An aspartate on a loop of the target, a DUF4219 domain-containing protein from Peronospora matthiolae, sat among leucines and lysines of an 88-residue helical minibinder. Nothing here was measured at the bench: every structure and every effect on binding was predicted.

Target sequence: MSPKNDSGFKVEPFDGSNYGLWSYKMKMYLMSKGLWGAIAGDETTSAAKEQQAHAAIVLNLRDSQLMHVIDSATAREAWGRLARFHHSHDMANRLC

Starting binder: DREFRLYLFQMARQPHPEIPSAEVEAELKALEKEQEGAGKGGGLDTPEAVKAFIVRLLELLLSTKDPAFKSRIKETMLMAFERLRALQ

Structure prediction before any mutation:
């Protein structure tokens, strides 16, 4: 079930497959809402926008992927955990 | 369940004091045993009960920094989410 029913942007919940495409679409979504600053480390990002970015990420994850980030305190932490996990997983797959 | 995920999200953003490892282990063992009994007449038979159980797991998760405890708690949480989905 899609957590966002926005007619202009639709990002399917991440199930662990095709991280590159999901993360690109998710980044585009966050940029379209003015929320990407929370991930990029922009110190001018308001607390409200940071919280909105964090919620958007969490709501766009299937349960298995949610476990990586469910105890994250910020959007940037959550995004970073997903990136690091899927970078490690991607490298392991390439070596096989 | 979007509202439940948002509730859990808000919990994770609050400060949570760390508790002693012995206390974490004791509570985690009890929660793991409760999960093992699920579906065998041991409880966790309604979405409301499973949601309350997940909240207990998250509170414990946020109260430890030990990666081994965090891993065990997250495994139990995933099973509970799967059960919640099966009951809805």
């Amino acid at each position: 079930m899609s957590p966002k029913n926005d007619s202009g942007f639709k990002v399917e919940p991440f199930d662990g497959s095709n991280y590159g495409l999901w993360s690109y679409k998710m980044k585009m979504y966050l940029m379209s809402k003015g929320l990407w600053g929370a991930i990029a480390g922009d110190e001018t990002t308001s607390a409200a926008k940071e919280q909105q970015a964090h919620a958007a990420i969490v709501l766009n994850l299937r349960d298995s992927q949610l476990m990586h980030v469910i105890d994250s305190a910020t959007a940037r932490e959550a995004w970073g955990r997903l990136a690091r996990f899927h970078h490690s997983h991607d490298m392991a797959n390439r070596l096989c | 369940d979007r509202e439940f995920r948002l509730y859990l999200f808000q919990m994770a953003r609050q400060p949570h004091p760390e508790i002693p490892s012995a206390e974490v282990e004791a509570e985690l063992k009890a929660l793991e045993k409760e999960q093992e009994g699920a579906g065998k007449g041991g409880g966790l038979d309604t979405p409301e009960a499973v949601k309350a159980f997940i909240v207990r797991l998250l509170e414990l998760l946020l109260s430890t920094k030990d990666p081994a405890f965090k891993s065990r708690i997250k495994e139990t949480m995933l099973m509970a989410f799967e059960r919640l989905r099966a009951l809805q």

That aspartate was Asp71. The binder's helix 1 lay along the target helix running from Glu50 to Leu59, helix 3 met the loop at Ile70 and Asp71, and helix 4 reached from that loop across Met67 to Asp63. Each variant carried one binder mutation and was compared with the reference, the best design up to that point.

Gln10Met, applied to helix 1, yielded a binder predicted to be equivalent to the reference. Glutamine only grazed the target's Gln51, and the less polar methionine did the same. The mutation was not kept.

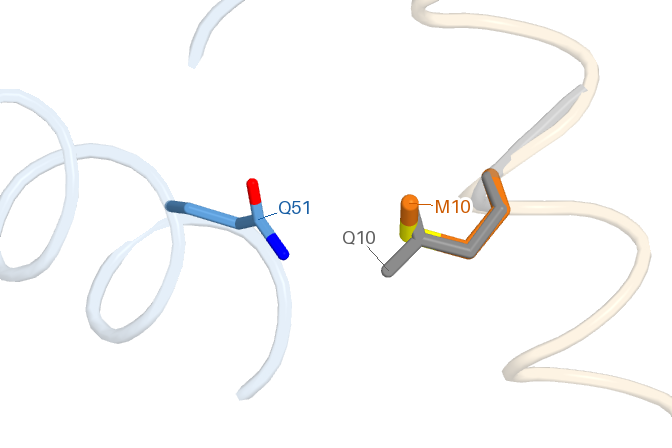
Gln10Met beside Gln51, with the old side chain gray, the new one orange and target residues blue. The close-ups each come from a single predicted structure, whose polar contacts are dashed; a bond that most other predictions lack is treated as absent in the text.

Predicted binding strength for Gln10Leu seemed level with the reference. Leucine also just brushed the target's Gln51. Nearby, the binder's Phe9 picked up target Val58 while its Leu6 lost target Leu59, with no net benefit.

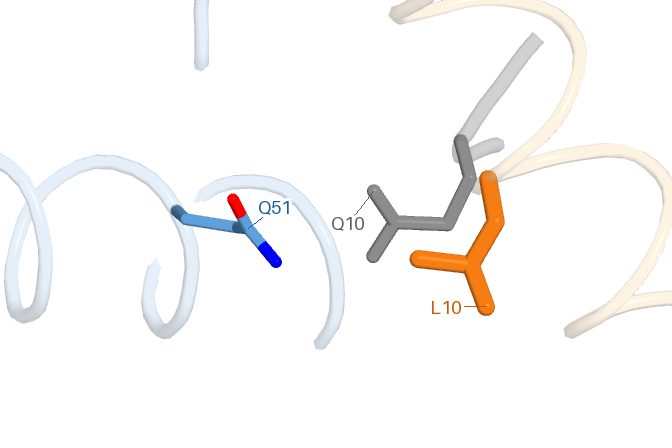
Gln10Leu next to the target's Gln51.

The computed change in binding for Leu62Trp, on helix 3, was a decrease. Leucine had rested on the target's Asp71. The indole extended to Ser72 and Ala73 as well, but the binder's Arg13 stopped packing on target His54. The larger ring may have crowded the place where Arg13 met the same loop.

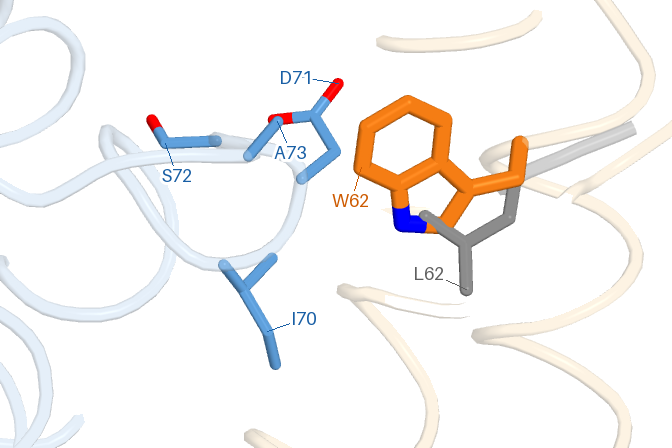
Leu62Trp with target residues Ile70, Asp71, Ser72 and Ala73.

With Ser21Asp, on helix 2, predicted affinity was neither raised nor lowered. Neither residue held a lasting contact with the target, so the added charge had no evident partner. Serine stayed.

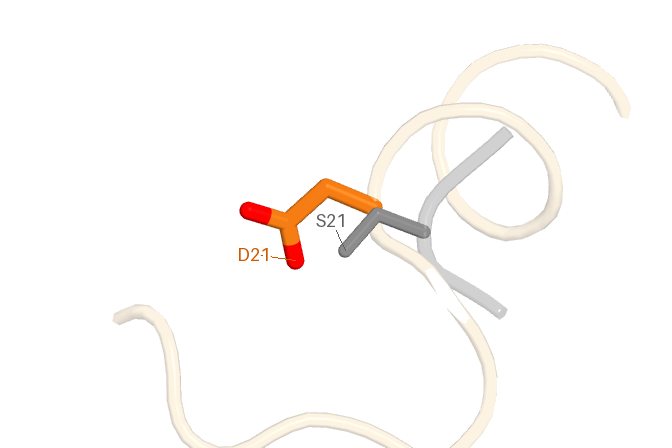
Ser21Asp, with no target residue near enough to draw.

Phe81Thr, on helix 4, yielded a looser binder in the model. The phenyl ring had covered the target's Asp63, Leu66, Met67 and Ile70, whereas threonine scarcely reached Asp63 and Met67. The binder's Met77 gained contact with Met67, but apparently could not make up for the ring's hold on this largely hydrophobic patch.

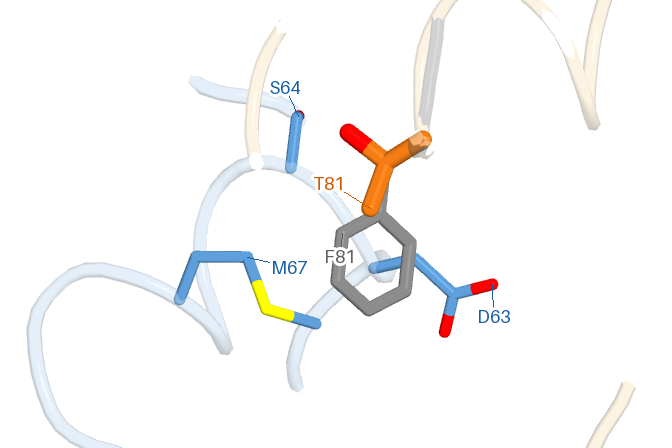
Phe81Thr with the target's Asp63, Ser64 and Met67, the old binder overlaid on the new pose.

Expected binding strength for Leu61Ile, on helix 3, matched the reference. Both isomers lay against the target's Asp71, so the shifted branch seemed tolerated. A new contact between binder Leu8 and target Ile70 brought no advantage, and leucine remained.

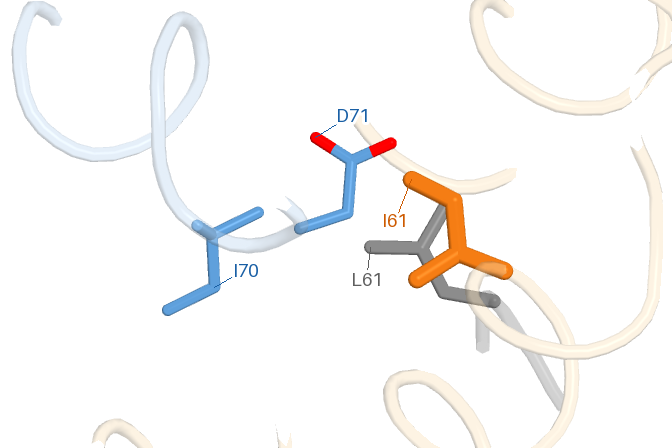
Leu61Ile beside the target's Ile70 and Asp71.

For Phe9Trp, on helix 1, the predicted change was a decrease in binding. Tryptophan kept phenylalanine's contacts with the target's Gln51, His54 and Ala55 and added Val58, while the binder's Arg13 lost its packing on Gln51. The indole was plausibly too bulky to sit comfortably between the two helices.

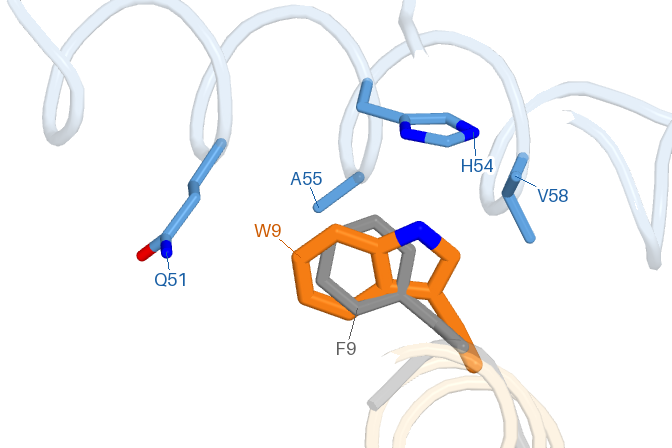
Phe9Trp against target residues Gln51, His54, Ala55 and Val58.

Arg13Trp, a turn further along helix 1, lowered the modelled affinity. Arginine had formed a salt bridge with the target's Glu50 and hydrogen bonds to His54 and the backbone of Ala73. Tryptophan retained only the packing on Gln51 and His54, and the binder's Phe9 traded Gln51 for Val58. A large, rigid ring may have fitted this polar corner poorly.

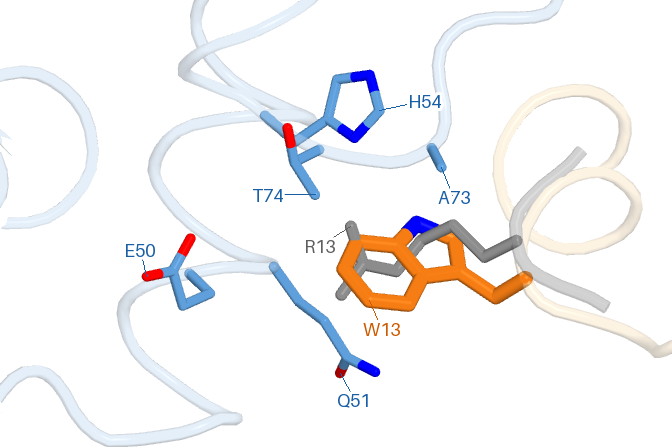
Arg13Trp among the target's Glu50, Gln51, His54, Ala73 and Thr74.

Leu61Met yielded a binder predicted to be looser than the reference. Methionine reached the target's Ile70 in addition to Asp71, but the binder's Lys74 lost its hydrogen bond to the backbone of target Met67. Since isoleucine had been tolerated, the longer, unbranched chain may have disturbed the seating of neighbouring helix 4.

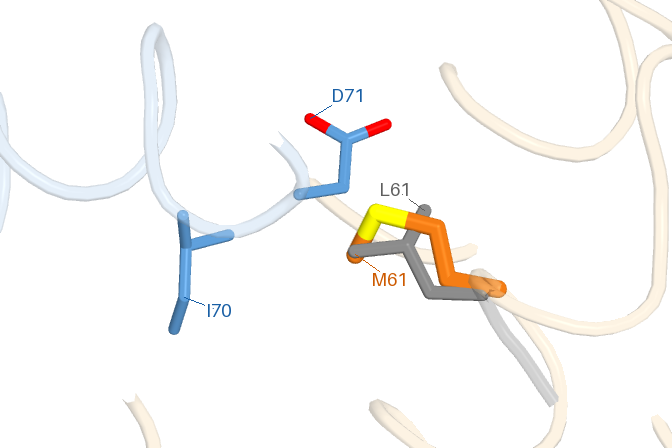
Leu61Met with the target's Ile70 and Asp71.

Computed binding strength for Arg13Pro appeared level with the reference. Proline gave up arginine's salt bridge and hydrogen bonds and touched only the target's Ala73. The binder's Ala12 now met target Asp71, and Phe9 again exchanged Gln51 for Val58. The polar network thus seemed replaceable, which pointed to bulk as tryptophan's likelier problem. Arginine was retained.

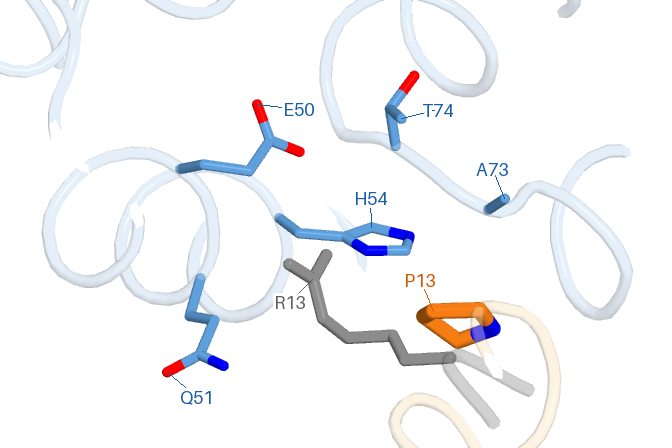
Arg13Pro near target residues Glu50, Gln51, His54, Ala73 and Thr74.

The modelled change for Phe81Tyr was a decrease in binding. Tyrosine stayed on the target's Asp63 and Met67 but, like threonine, lost Leu66 and Ile70. Its hydroxyl was probably hard to bury there, and extra packing by the binder's Arg5, Phe9 and Met77 did not compensate.

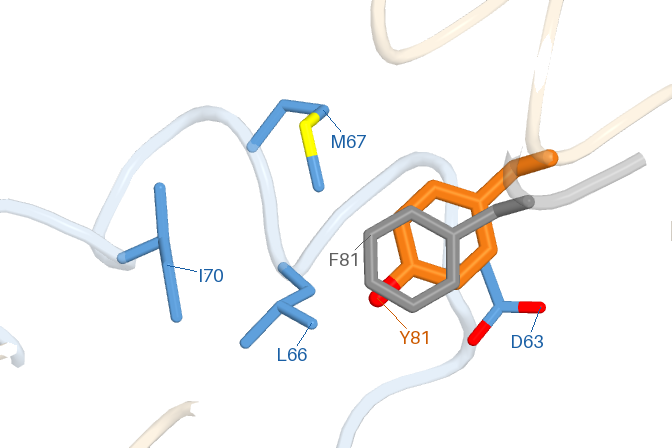
Phe81Tyr with the target's Asp63, Leu66, Met67 and Ile70.

Leu58His, on helix 3, raised the predicted affinity. Histidine packed on the target's Ile70, as leucine had, while binder Phe9 gained target Val58 and binder Ala12 gained target Asp71. A flat, partly polar ring might suit the edge of this loop, but both added contacts had appeared before without benefit, so the cause remained unclear. This variant became the reference.

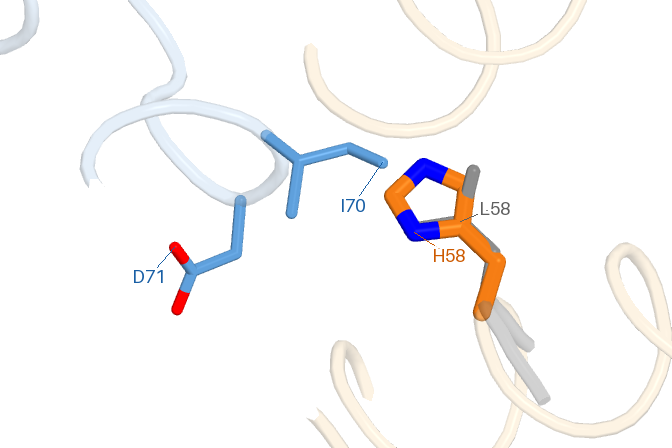
Leu58His beside the target's Ile70 and Asp71.

Gln10Asn, applied to the His58 design, yielded a binder modelled as equivalent to it. The shorter amide skimmed the target's Gln51 much as glutamine had, and was not carried forward.

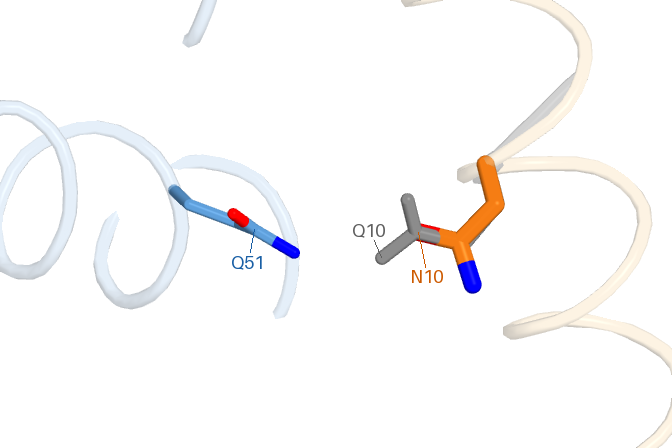
Gln10Asn near the target's Gln51.

Predicted binding strength for Lys70Tyr, on helix 4, seemed unchanged from the reference. The salt bridge to the target's Asp71 disappeared, and tyrosine found no stable partner, though binder Leu78 gained target Ser64. The binder's Lys74 still paired with Asp71, perhaps making this lysine redundant. The reference stood.

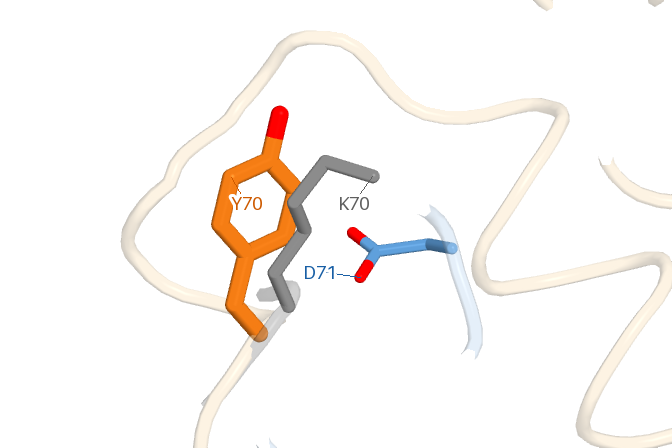
Lys70Tyr with the target's Asp71.

For Phe9Met, the computed change in binding was an increase. Methionine released the target's Gln51 but kept His54, Ala55 and Val58. Elsewhere, binder Leu6 gained packing on target Ala55, Arg13 on Ala73 and Leu78 on Ser64. A slim, flexible side chain probably let helix 1 settle closer, consistent with the penalty for tryptophan. Met9 joined His58 in the new reference.

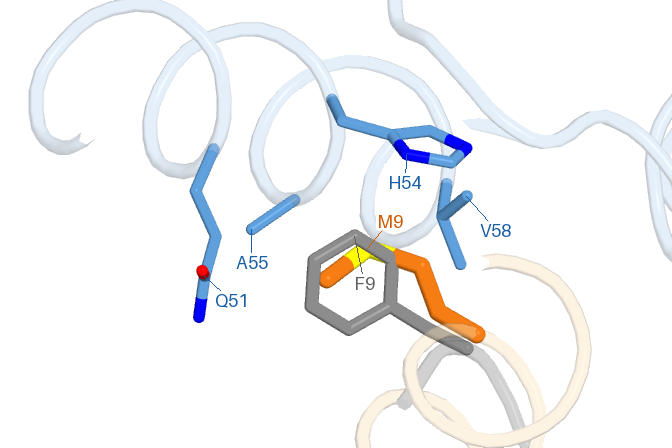
Phe9Met against the target's Gln51, His54, Ala55 and Val58.

With Arg5Tyr, on helix 1, expected affinity neither rose nor fell. Arginine had made a salt bridge with the target's Asp63, hydrogen-bonded to the backbone of Val58 and Leu61, and packed on Val58, Leu59 and Leu66. Tyrosine hydrogen-bonded to Asp63 and rested on Leu66, which the binder's Phe81 no longer touched. The contacts did not explain why these losses cost so little. Arginine stayed.

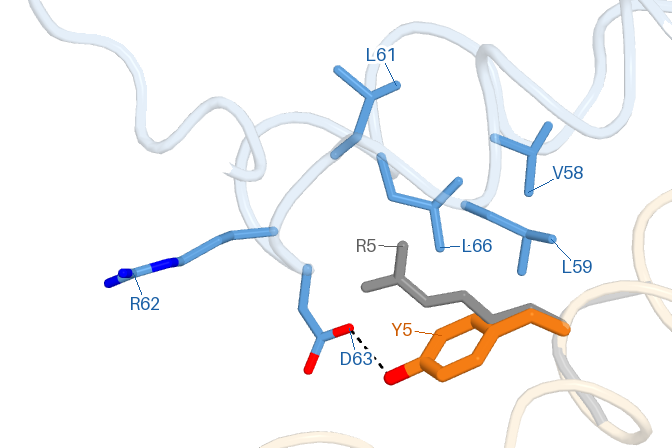
Arg5Tyr with target residues Val58, Leu59, Leu61, Arg62, Asp63 and Leu66.

Gln10His yielded a binder predicted to be on a par with the reference. The imidazole packed on the target's Gln51, where glutamine had made only glancing contact, but this peripheral gain seemed to add little and was not kept.

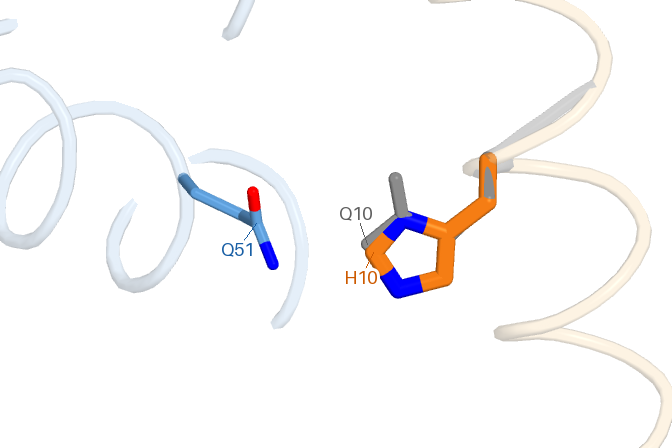
Gln10His against the target's Gln51.

Modelled binding strength for Gln10Leu, now alongside Met9 and His58, again seemed level with the reference. Leucine remained at the fringe of the target's Gln51, and the binder's Arg5 lost its packing on target Val58. Glutamine was retained.

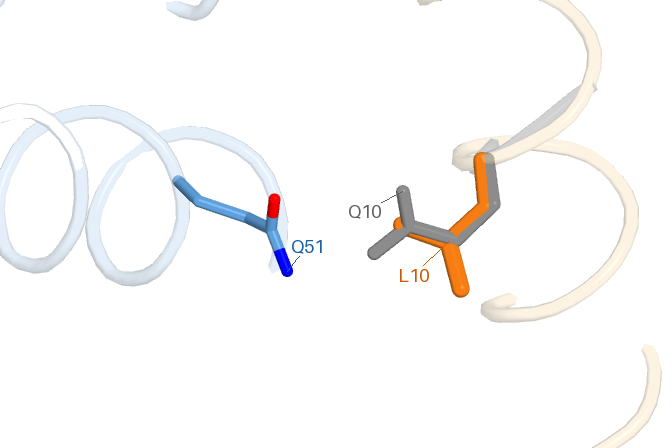
Gln10Leu beside the target's Gln51 in the Met9 and His58 background.

The best design overall was Phe9Met + Leu58His, with a confidently modelled interface and predicted binding far better than that of the start.

Final binder: DREFRLYLMQMARQPHPEIPSAEVEAELKALEKEQEGAGKGGGLDTPEAVKAFIVRLHELLLSTKDPAFKSRIKETMLMAFERLRALQ

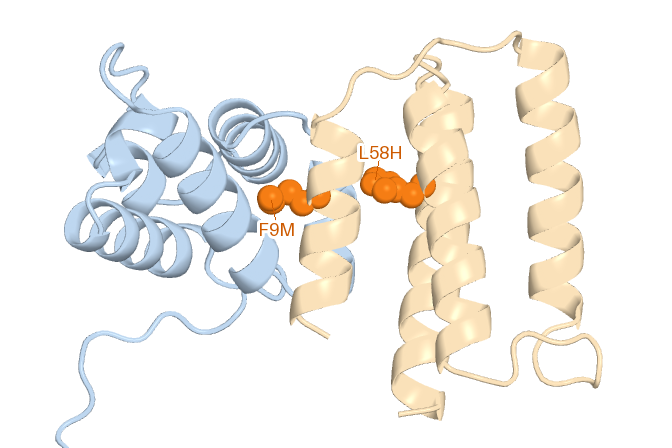
The final complex, with the target pale blue, the binder pale orange and the mutated Met9 and His58 side chains as orange spheres.

For this target, the predictions favored fit over added bulk. Binder position 9 did best with a flexible hydrophobic methionine on the target's His54, Ala55 and Val58, and position 58 with histidine against Ile70. Position 81 preferred phenylalanine, over both threonine and tyrosine, on the patch around Leu66 and Met67. Beside the target's Asp71, the predictions favored leucine or isoleucine at binder position 61 and leucine at 62.

Around this core, the binder's Arg5 and Arg85 paired with target Asp63, Arg13 with Glu50, and Lys70 and Lys74 with Asp71. Arg5, Arg13 and Lys70 each tolerated a neutral replacement, while Lys74 and Arg85 went untested. Positions 10 and 21 were indifferent to the mutations tried. The predictions argued against tryptophan at 9, 13 or 62 and methionine at 61, even where those side chains touched more of the target.